Designing a Minibinder for a 3-Hydroxyacyl-ACP Dehydratase

The starting design is a 65-residue minibinder modelled against a Bacteroidota 3-hydroxyacyl-ACP dehydratase.

Target sequence: MNGLQTLFTLLDPPTVGTNNATVRVRIDAGHRLFSGHFPDRPVLPGVVMAHIATLIISGMTGTPMRIVTARAIKFLSPVDPHLTPELTFTAELRPGDNDTGVEVRATAGETTVMKLTASVIRDER

Starting design: MKIKIRPFANGEVEITIEIPGRLNDLDDDEIFELQEATETVKRRAKKRGWKEENITIKLKIKEYD

The predicted pose of the binder on its target:
């Protein structure tokens, strides 16, 4: 997912606690990702939302993080970036011995669009 | 990339996606293929009366093999 850093911008400073965060983003509906996907009804791909979640988790931990396994991802409602470009991500971390458990939700207004339960580790490249 | 679909008697559907590498290494074509496959499964499930909330996707990330 190289080059997706331009897909979204922060709407305001994140609210970050010890093991949780709330991050509001605006999706750029003019991004190249949408020019080839359903040109009449663009949809933010679910795996891209999972990637945004890893970027948020990396910001929370101060180090690049990657998903080792996603035990459950639910895409509960499609996201049309022209209609609902503003998303709120809430993340909770549960540090463990060898990995960190994470639970992430994404909402568009009051509608939950994604739930993610995964294990992440440091991305040591 | 391998995709497996498991329906359960309780109305849940599990989609397992094996990614050979890291999630952030997917290119635009791979992202599109994955999204299309996922939407196809969802559309088929909806025709059978299954709700999107009952569809769970699992990712298995295979590190360098």
């Amino acid at each position: 997912m190289n080059g997706l850093q331009t897909l979204f911008t922060l709407l305001d400073p994140p609210t970050v606690g010890t093991n949780n965060a709330t991050v509001r983003v605006r999706i750029d509906a003019g991004h190249r990702l949408f020019s080839g996907h359903f040109p009449d009804r663009p949809v933010l791909p679910g795996v891209v939302m999972a990637h945004i979640a890893t970027l948020i988790i990396s910001g929370m931990t101060g180090t690049p993080m990657r998903i080792v396994t996603a035990r459950a991802i639910k895409f509960l409602s499609p996201v049309d970036p022209h209609l609902t470009p503003e998303l709120t991500f809430t993340a909770e971390l549960r540090p463990g011995d060898n990995d960190t458990g994470v639970e992430v939700r994404a909402t568009a207004g009051e509608t939950t669009v994604m739930k993610l339960t995964a294990s992440v580790i440091r991305d040591e490249r | 990339m391998k995709i497996k679909i498991r329906p359960f008697a309780n109305g849940e559907v599990e989609i397992t996606i094996e990614i050979p590498g890291r999630l952030n290494d997917l290119d635009d074509d791979e992202i599109f293929e994955l999204q299309e496959a996922t939407e196809t499964v969802k559309r088929r499930a909806k025709k059978r009366g299954w709700k999107e909330e009952n569809i769970t996707i699992k990712l298995k990330i295979k590190e360098y093999d």

The binder's helix lies across the target's Pro45, Val47 and Val48, and the loop before it meets target Met1 and a charged patch of Arg66, Asp123 and Arg125. The binder's third strand pairs with the target strand around Ala70 and Ile73. Every structure and outcome here is computed, with no assay behind it. Each design is built on, and compared with, the best design so far. Substitutions are always in the binder, and the contact partners named are target residues.

1. Arg22 forms a salt bridge with target Asp123, Glu52 grazes Leu76, and Glu53's backbone bonds to Lys74. What do Arg22→Gly, Glu52→Ile and Glu53→Ile do? Prediction: They are very harmful, and no reliable pose emerges. Glycine cannot keep the salt bridge and may loosen the loop, though the other substitutions could share the blame.

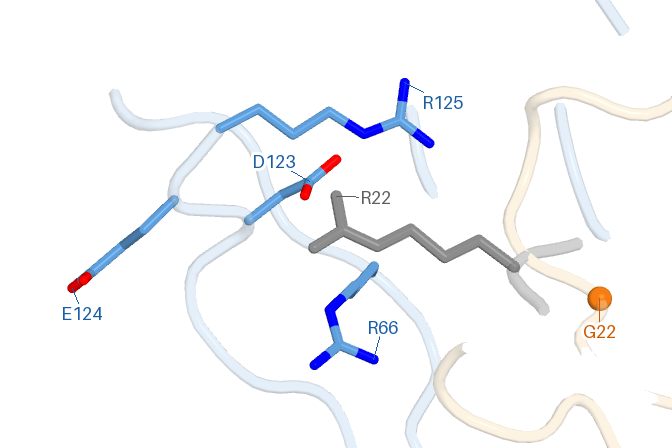
Arg22→Gly, laid onto the earlier pose, near target Arg66, Asp123 and Arg125, with the old side chain gray, the new orange and target residues blue. Throughout, dashed lines are the polar contacts of just the one model drawn; a bond that most other predictions lack is treated as absent in the text.

2. Asp28 pairs with target Arg32, Gln35 touches Phe38 and Pro45 and bonds to Gly46's backbone, and Lys58 rests against Arg71. How do Asp28→Leu, Gln35→Glu and Lys58→Glu fare? Prediction: The design underperforms in silico. All three new side chains only brush the target. Glutamate lacks glutamine's amide hydrogen-bond donor, which may explain the lost bond to Gly46.

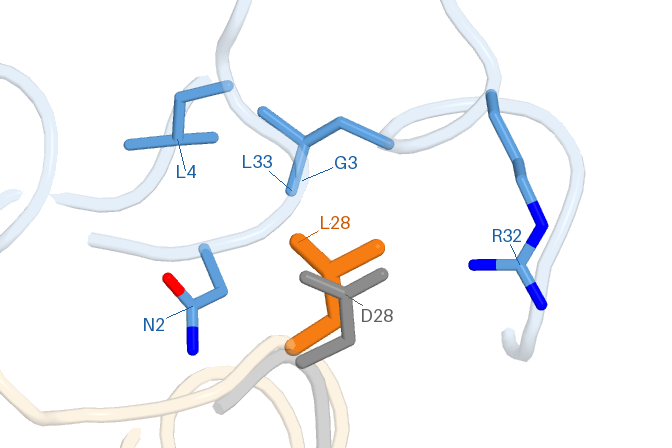
Asp28→Leu beside target Leu4, Arg32 and Leu33.

3. Asn24 and Leu26 both make backbone hydrogen bonds with target Met1, which Leu26's side chain also touches, while Lys58 meets Arg71. What follows from Asn24→Tyr, Leu26→Lys and Lys58→Gln? Prediction: The design underperforms badly, and its placement is uncertain. A bulky ring and a new charge may disturb the loop's hold on Met1.

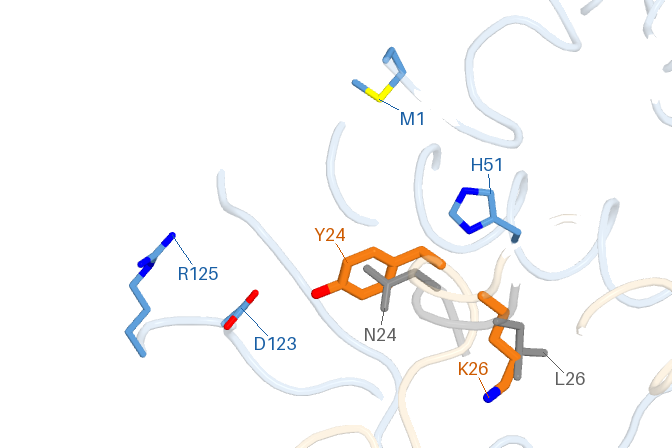
Asn24→Tyr and Leu26→Lys near target Met1, His51 and Arg125.

4. Phe32 leans on target His37, Glu53's backbone bonds to Lys74, and Ile57 pairs with Ile73 and touches Phe75. What comes of Phe32→Tyr, Glu53→Asp and Ile57→Val? Prediction: The set is helpful and is carried forward. Tyr32 bonds to Leu33's backbone and contacts Leu33, His37 and Phe38, plausibly gaining a polar anchor while keeping the ring. Asp53 loses steady contact, and Val57 pairs with Phe75 as the strand shifts, so the credit cannot be assigned.

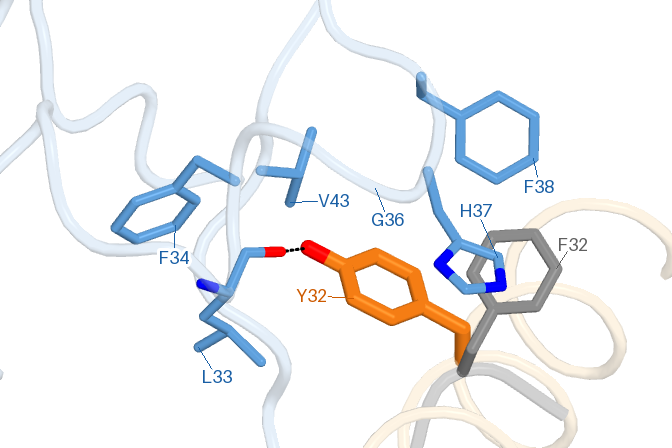
Phe32→Tyr among target Leu33, His37 and Phe38.

5. Val57 pairs with target Phe75, Lys62 skims Thr69, and Glu63 bridges to Arg66 and bonds to the backbones of Ile67 and Val68. What is the effect of Val57→Phe, Lys62→Ile and Glu63→Ala? Prediction: The combination is harmful. Phe57 touches Phe75 but pairs with Ile73, Ile62 has no lasting contact, and Ala63 only grazes Arg66. Losing the bonds around position 63 is a plausible cost.

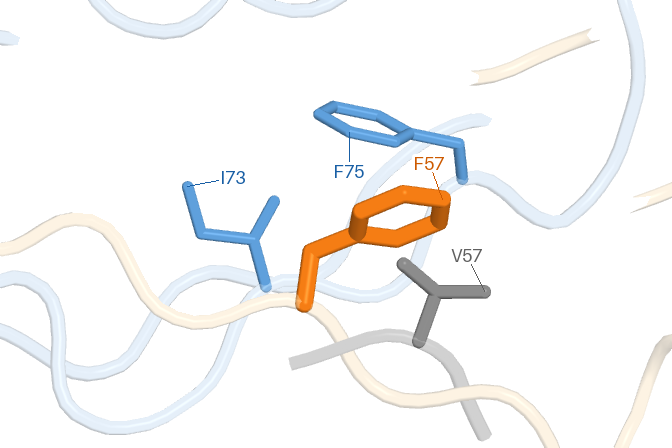
Val57→Phe by target Ile73 and Phe75, with the old binder laid onto the new pose.

6. Leu26 holds target Met1, Asp28 pairs with Arg32, and Val57 bonds to Phe75's backbone. How do Leu26→Phe, Asp28→Arg and Val57→Pro compare? Prediction: They are very harmful, leaving no dependable pose. Proline has no backbone NH and suits strand pairing poorly, making it a natural suspect.

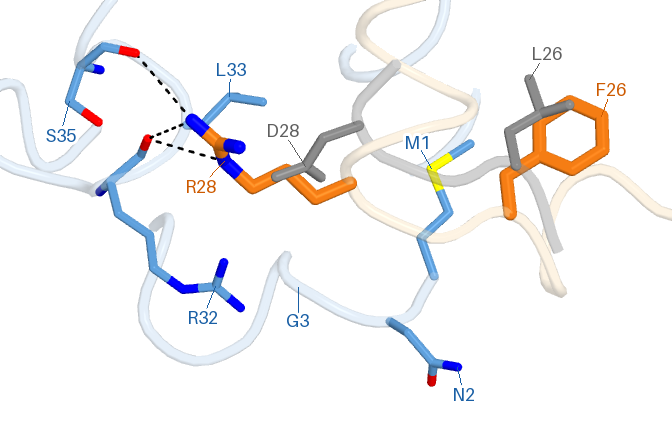
Asp28→Arg and Leu26→Phe near target Met1, Arg32 and Leu33.

7. Glu36 has no steady partner, Leu59 sits against target Ile73 and Phe75, and Asp65 bridges to Arg66. What happens with Glu36→Ile, Leu59→Phe and Asp65→Gly? Prediction: The design falls far behind in silico and cannot be placed with confidence. Phenylalanine may be too large for the space leucine fills, and the terminal salt bridge is also forfeited.

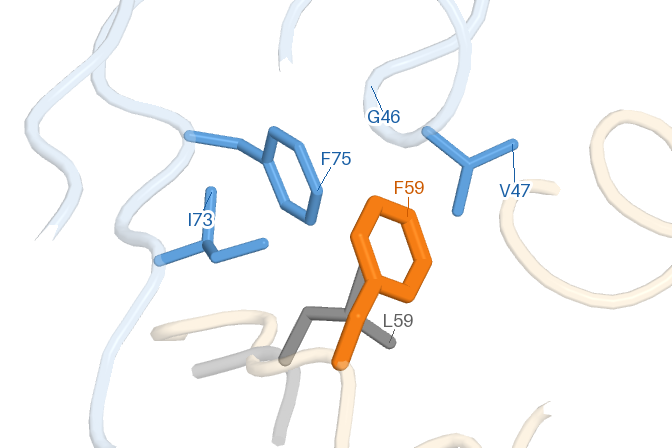
Leu59→Phe, laid onto the earlier pose, near target Val47, Ile73 and Phe75.

8. Leu34 touches target Val47, Glu36 is free of steady contacts, and Ile61 lies against Ala70 and Ile73. Where do Leu34→Arg, Glu36→Gln and Ile61→Val lead? Prediction: The harm is large, with no trustworthy pose. Arginine brings charge to a nonpolar contact, and valine may underfill the space beside Ala70.

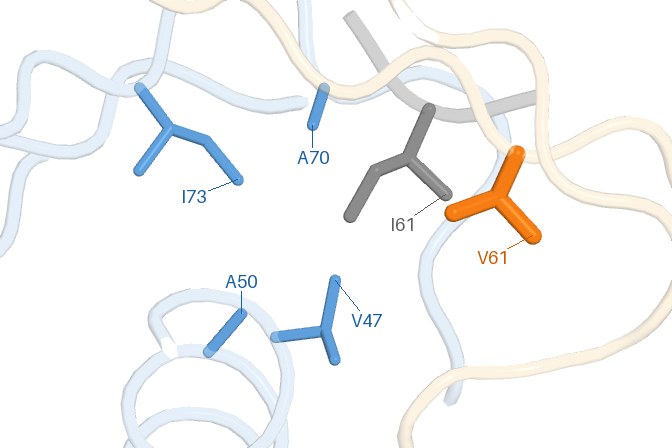
Ile61→Val, laid onto the earlier pose, near target Val47, Ala70 and Ile73.

9. Leu59 and Ile61 cover target Ala70, Ile73 and Phe75 between them, while Lys62 brushes Val68. What do Leu59→Asn, Ile61→Asp and Lys62→Arg produce? Prediction: The design underperforms severely, and the binding mode is unresolved. Polar side chains would probably shed water here without finding compensating hydrogen bonds.

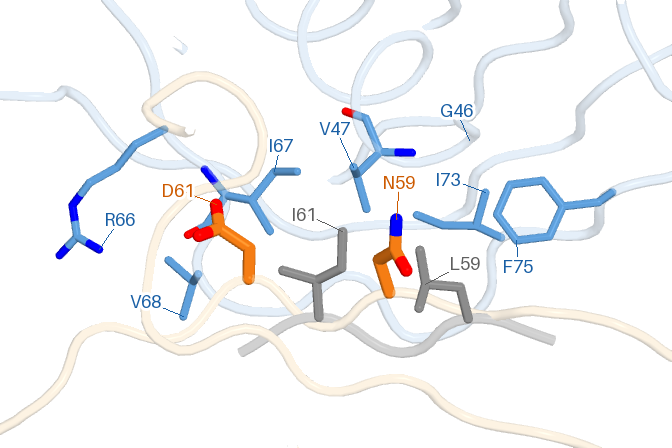
Ile61→Asp and Leu59→Asn, laid onto the earlier pose, near target Ile67, Ile73 and Phe75.

10. Asn24 contacts target Met1 and His51, Asp28 pairs with Arg32, and Tyr32 bonds to Leu33. How do Asn24→Asp, Asp28→Arg and Tyr32→Phe turn out? Prediction: They are harmless but bring no clear gain, so they are not kept. The pose shifts, with Asp24 still bonded to Met1 and Phe32 touching His37 and Phe38. Arg28 bonds to the backbones of Leu33 and Ser35, perhaps offsetting the lost salt bridge and hydroxyl.

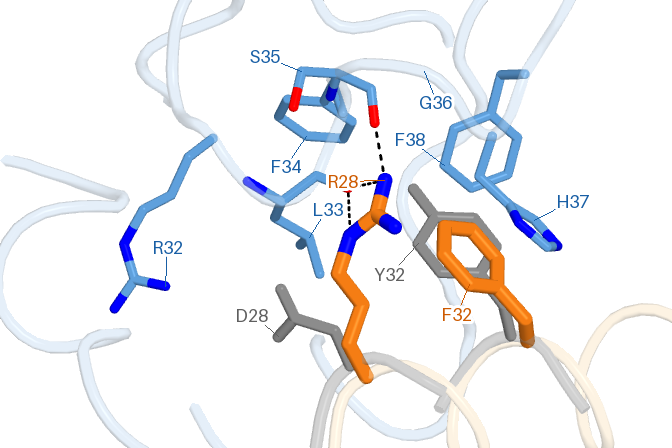
Tyr32→Phe and Asp28→Arg near target Arg32, Leu33, Ser35 and His37.

11. Asp28 bridges to target Arg32, Ile31 nestles among Met1, Pro45, Val47 and Val48, and Val57 pairs with Phe75. What results from Asp28→Tyr, Ile31→Val and Val57→Thr? Prediction: The design underperforms. Tyr28 bonds to Asn2 and spreads over Leu4, Arg32 and Leu33, and Thr57 pairs with Ile73. Val31 no longer reaches Val48, suggesting that the smaller side chain leaves a gap.

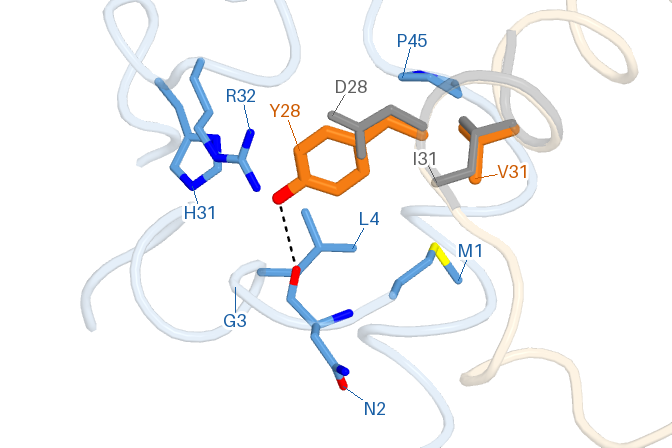
Ile31→Val and Asp28→Tyr near target Met1, Asn2, Arg32 and Pro45.

12. Gly21 skims target Arg125, Gln35 bonds to Gly46's backbone, and Lys60 lies along Arg71. What do Gly21→Ala, Gln35→Glu and Lys60→Met do? Prediction: They are strongly harmful, and no convincing pose is found. Glu35 also featured in design 2, hinting that the amide matters, although alanine could also restrict the loop.

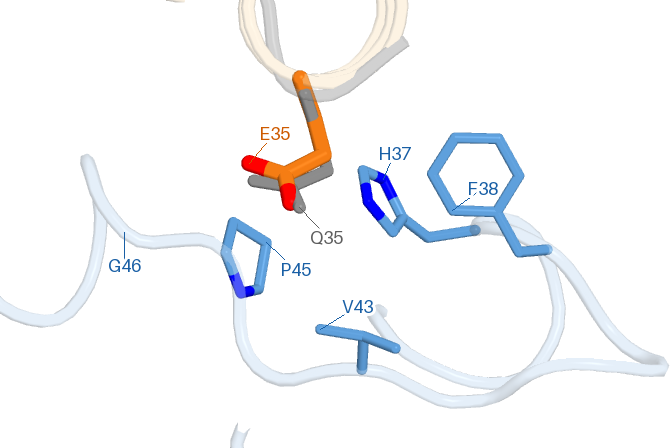
Gln35→Glu near target Phe38, Pro45 and Gly46.

13. Leu23 contacts target Met1, Val47, Ala50 and His51, Asp28 pairs with Arg32, and Tyr32 bonds to Leu33. How does a design with Leu23→Phe, Asp28→Leu and Tyr32→Ile perform? Prediction: It underperforms by a wide margin. Phe23 trades Met1 for Ile67, and the loop's backbone bonds to Met1 vanish, possibly because the ring displaces the loop. Leu28 and Ile32 touch Leu33 but lose their predecessors' polar bonds.

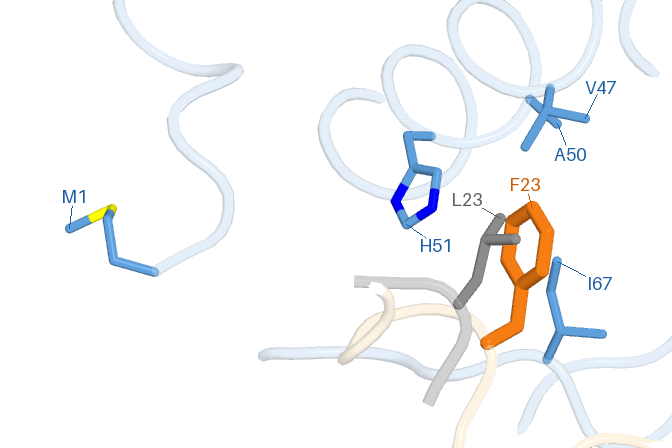
Leu23→Phe among target Met1, Val47, Ala50, His51 and Ile67.

14. Asn24 meets target Met1 and His51, while Trp50 and Glu52 have no steady partners. What follows from Asn24→Asp, Trp50→Phe and Glu52→Pro? Prediction: The design outperforms in silico and becomes the best design so far. Asp24 keeps the Met1 bond and bridges to Arg125, despite the like-charged Asp123 nearby. Pro52 touches Leu76, while Phe50 makes no lasting contact. Either new interaction may help, but Asp24 was also present in the neutral design 10.

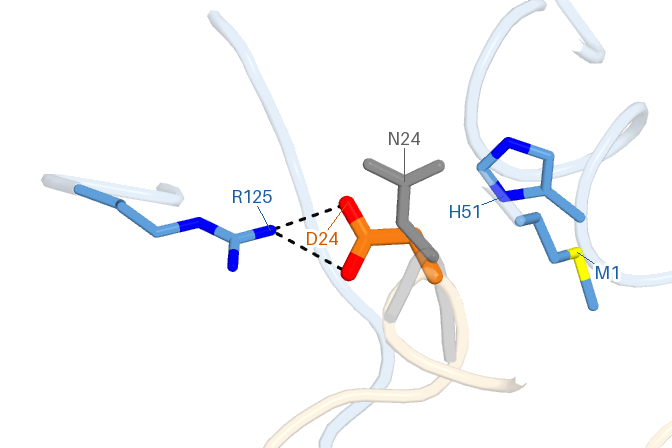
Asn24→Asp near target Met1, His51 and Arg125.

15. Asp25 bridges to target Arg125, Leu34 touches Val47, and Thr38 has no steady contact. What comes of Asp25→Glu, Leu34→Ile and Thr38→Ile? Prediction: These are helpful, and all are kept. Glu25 and Ile34 preserve the old contacts, while Ile38 reaches Phe75. Extra nonpolar cover for that ring is a likely contributor.

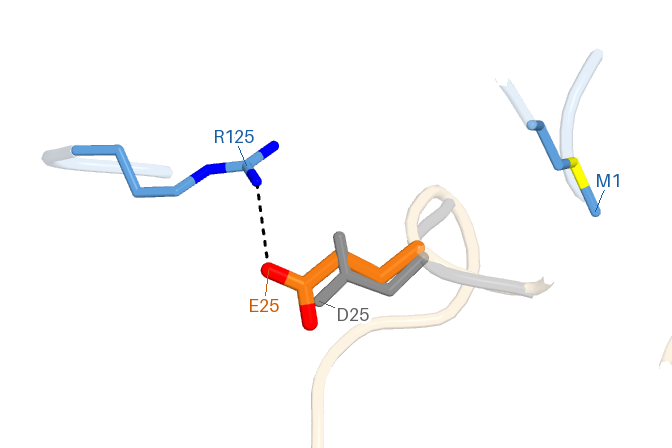
Asp25→Glu near target Met1 and Arg125.

16. Asp24 bonds to target Met1, Ile31 touches Met1, Pro45, Val47 and Val48, and Lys60 grazes Val68. What is the effect of Asp24→Pro, Ile31→Leu and Lys60→Thr? Prediction: The set is very harmful. Pro24 bonds through its backbone to Met1 and Asn2, Thr60 has no steady partner, and Leu31 retains only Val48. Leucine matches isoleucine in size, so the branching may be what matters here.

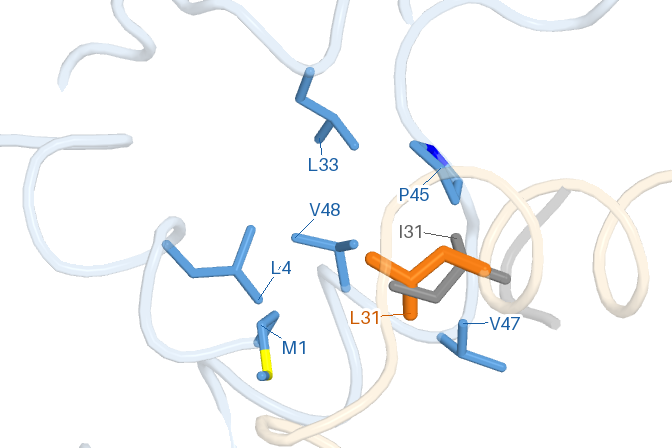
Ile31→Leu among target Met1, Pro45, Val47 and Val48.

17. Ile5 and Ala37 make no steady target contact, and Ile55's backbone bonds to target Lys74. How do Ile5→Val, Ala37→Val and Ile55→Val fare? Prediction: They are harmless, leaving the best design so far in place. Val55 only brushes Ile73 and Lys74, and the other two remain out of contact. These mild changes probably spare the core of the interface.

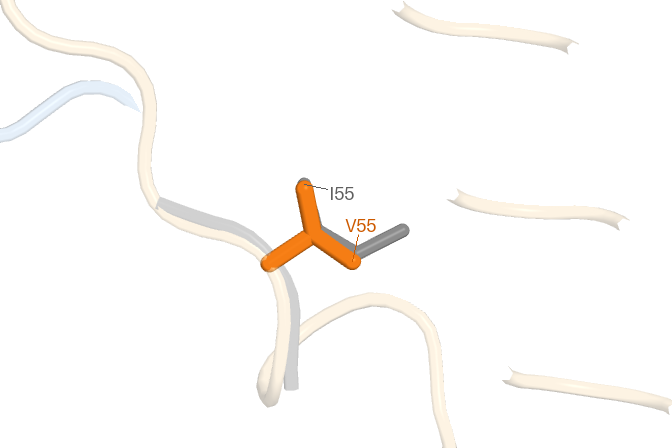
Ile55→Val, with no target residue near enough to be drawn.

18. Arg22 bridges to target Asp123, Leu23 touches Met1, Ala50 and His51, and Asp28 pairs with Arg32. What happens with Arg22→Asn, Leu23→Val and Asp28→Phe? Prediction: The design underperforms. Asn22 touches Arg66, Val23 scarcely reaches the target, and Phe28 covers Gly3, Leu4, Arg32 and Leu33. That new surface apparently cannot repay two lost salt bridges and a looser loop.

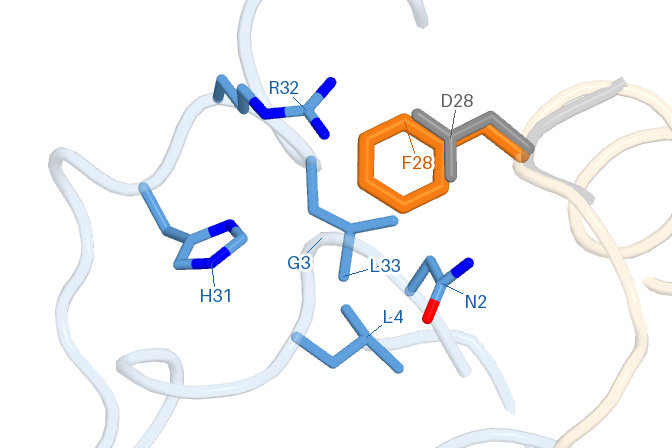
Asp28→Phe near target Gly3, Leu4, Arg32 and Leu33.

19. Thr16 and Asp65 now have no steady partners, while Lys42 touches target Phe75 and bonds to its backbone. Where do Thr16→Ile, Lys42→Leu and Asp65→Asn lead? Prediction: The design outperforms in silico and is kept. Ile16 makes no lasting contact and Leu42 only grazes Phe75. Asn65 bonds to Thr69 and Val68's backbone, which may help fasten the binder's tail.

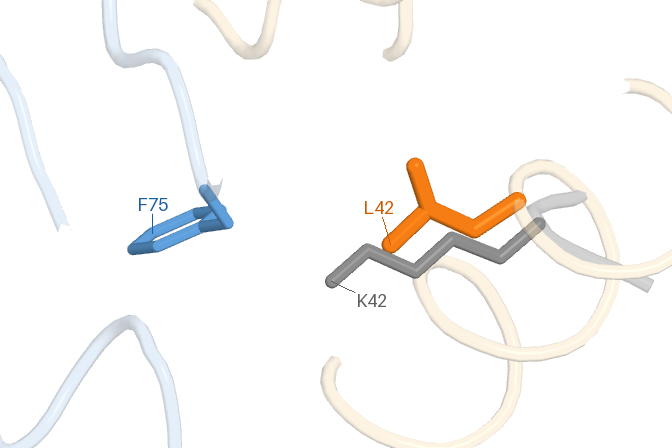
Lys42→Leu beside target Phe75.

Design 19 is the best overall, combining the substitutions of designs 4, 14, 15 and 19. It far outperforms the start in silico, with a confidently predicted interface.

Final design: MKIKIRPFANGEVEIIIEIPGRLDELDDDEIYEIQEAIETVLRRAKKRGFKPDNITVKLKIKEYN

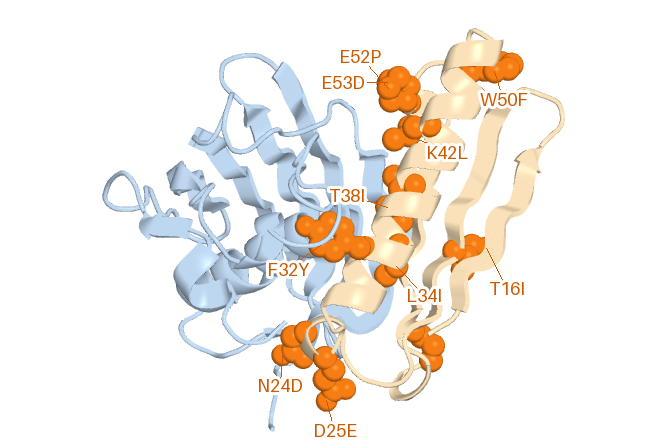
The final complex, with the target pale blue, the binder pale orange and side chains that differ from the start as orange spheres.

Because substitutions came in groups, the lessons for single positions are inferences. The predictions favor a closely fitted nonpolar core: binder Ile31 against target Met1, Pro45, Val47 and Val48, Leu23 against Ala50 and His51, leucine or isoleucine at 34 against Val47, and Ile38 against Phe75. They also favor a paired strand whose Val57, Leu59 and Ile61 present aliphatic side chains to the target stretch from Val68 to Phe75.

Around that core, the predictions favor an aromatic ring at binder position 32 beside target His37 and Phe38, Gln35 bonded to Gly46, loop backbone bonds to Met1, and Asn65 near Thr69. The preferred charges are Arg22 facing target Asp123, acidic residues at 24 and 25 near Arg125, and Asp28 facing Arg32, although arginine at 28 was tolerated in one shifted pose. They disfavor resizing or reshaping residues 23 and 31, charge at 34 or 35, large nonpolar residues at 28, and proline, aromatic or polar residues at the strand's inward-facing positions.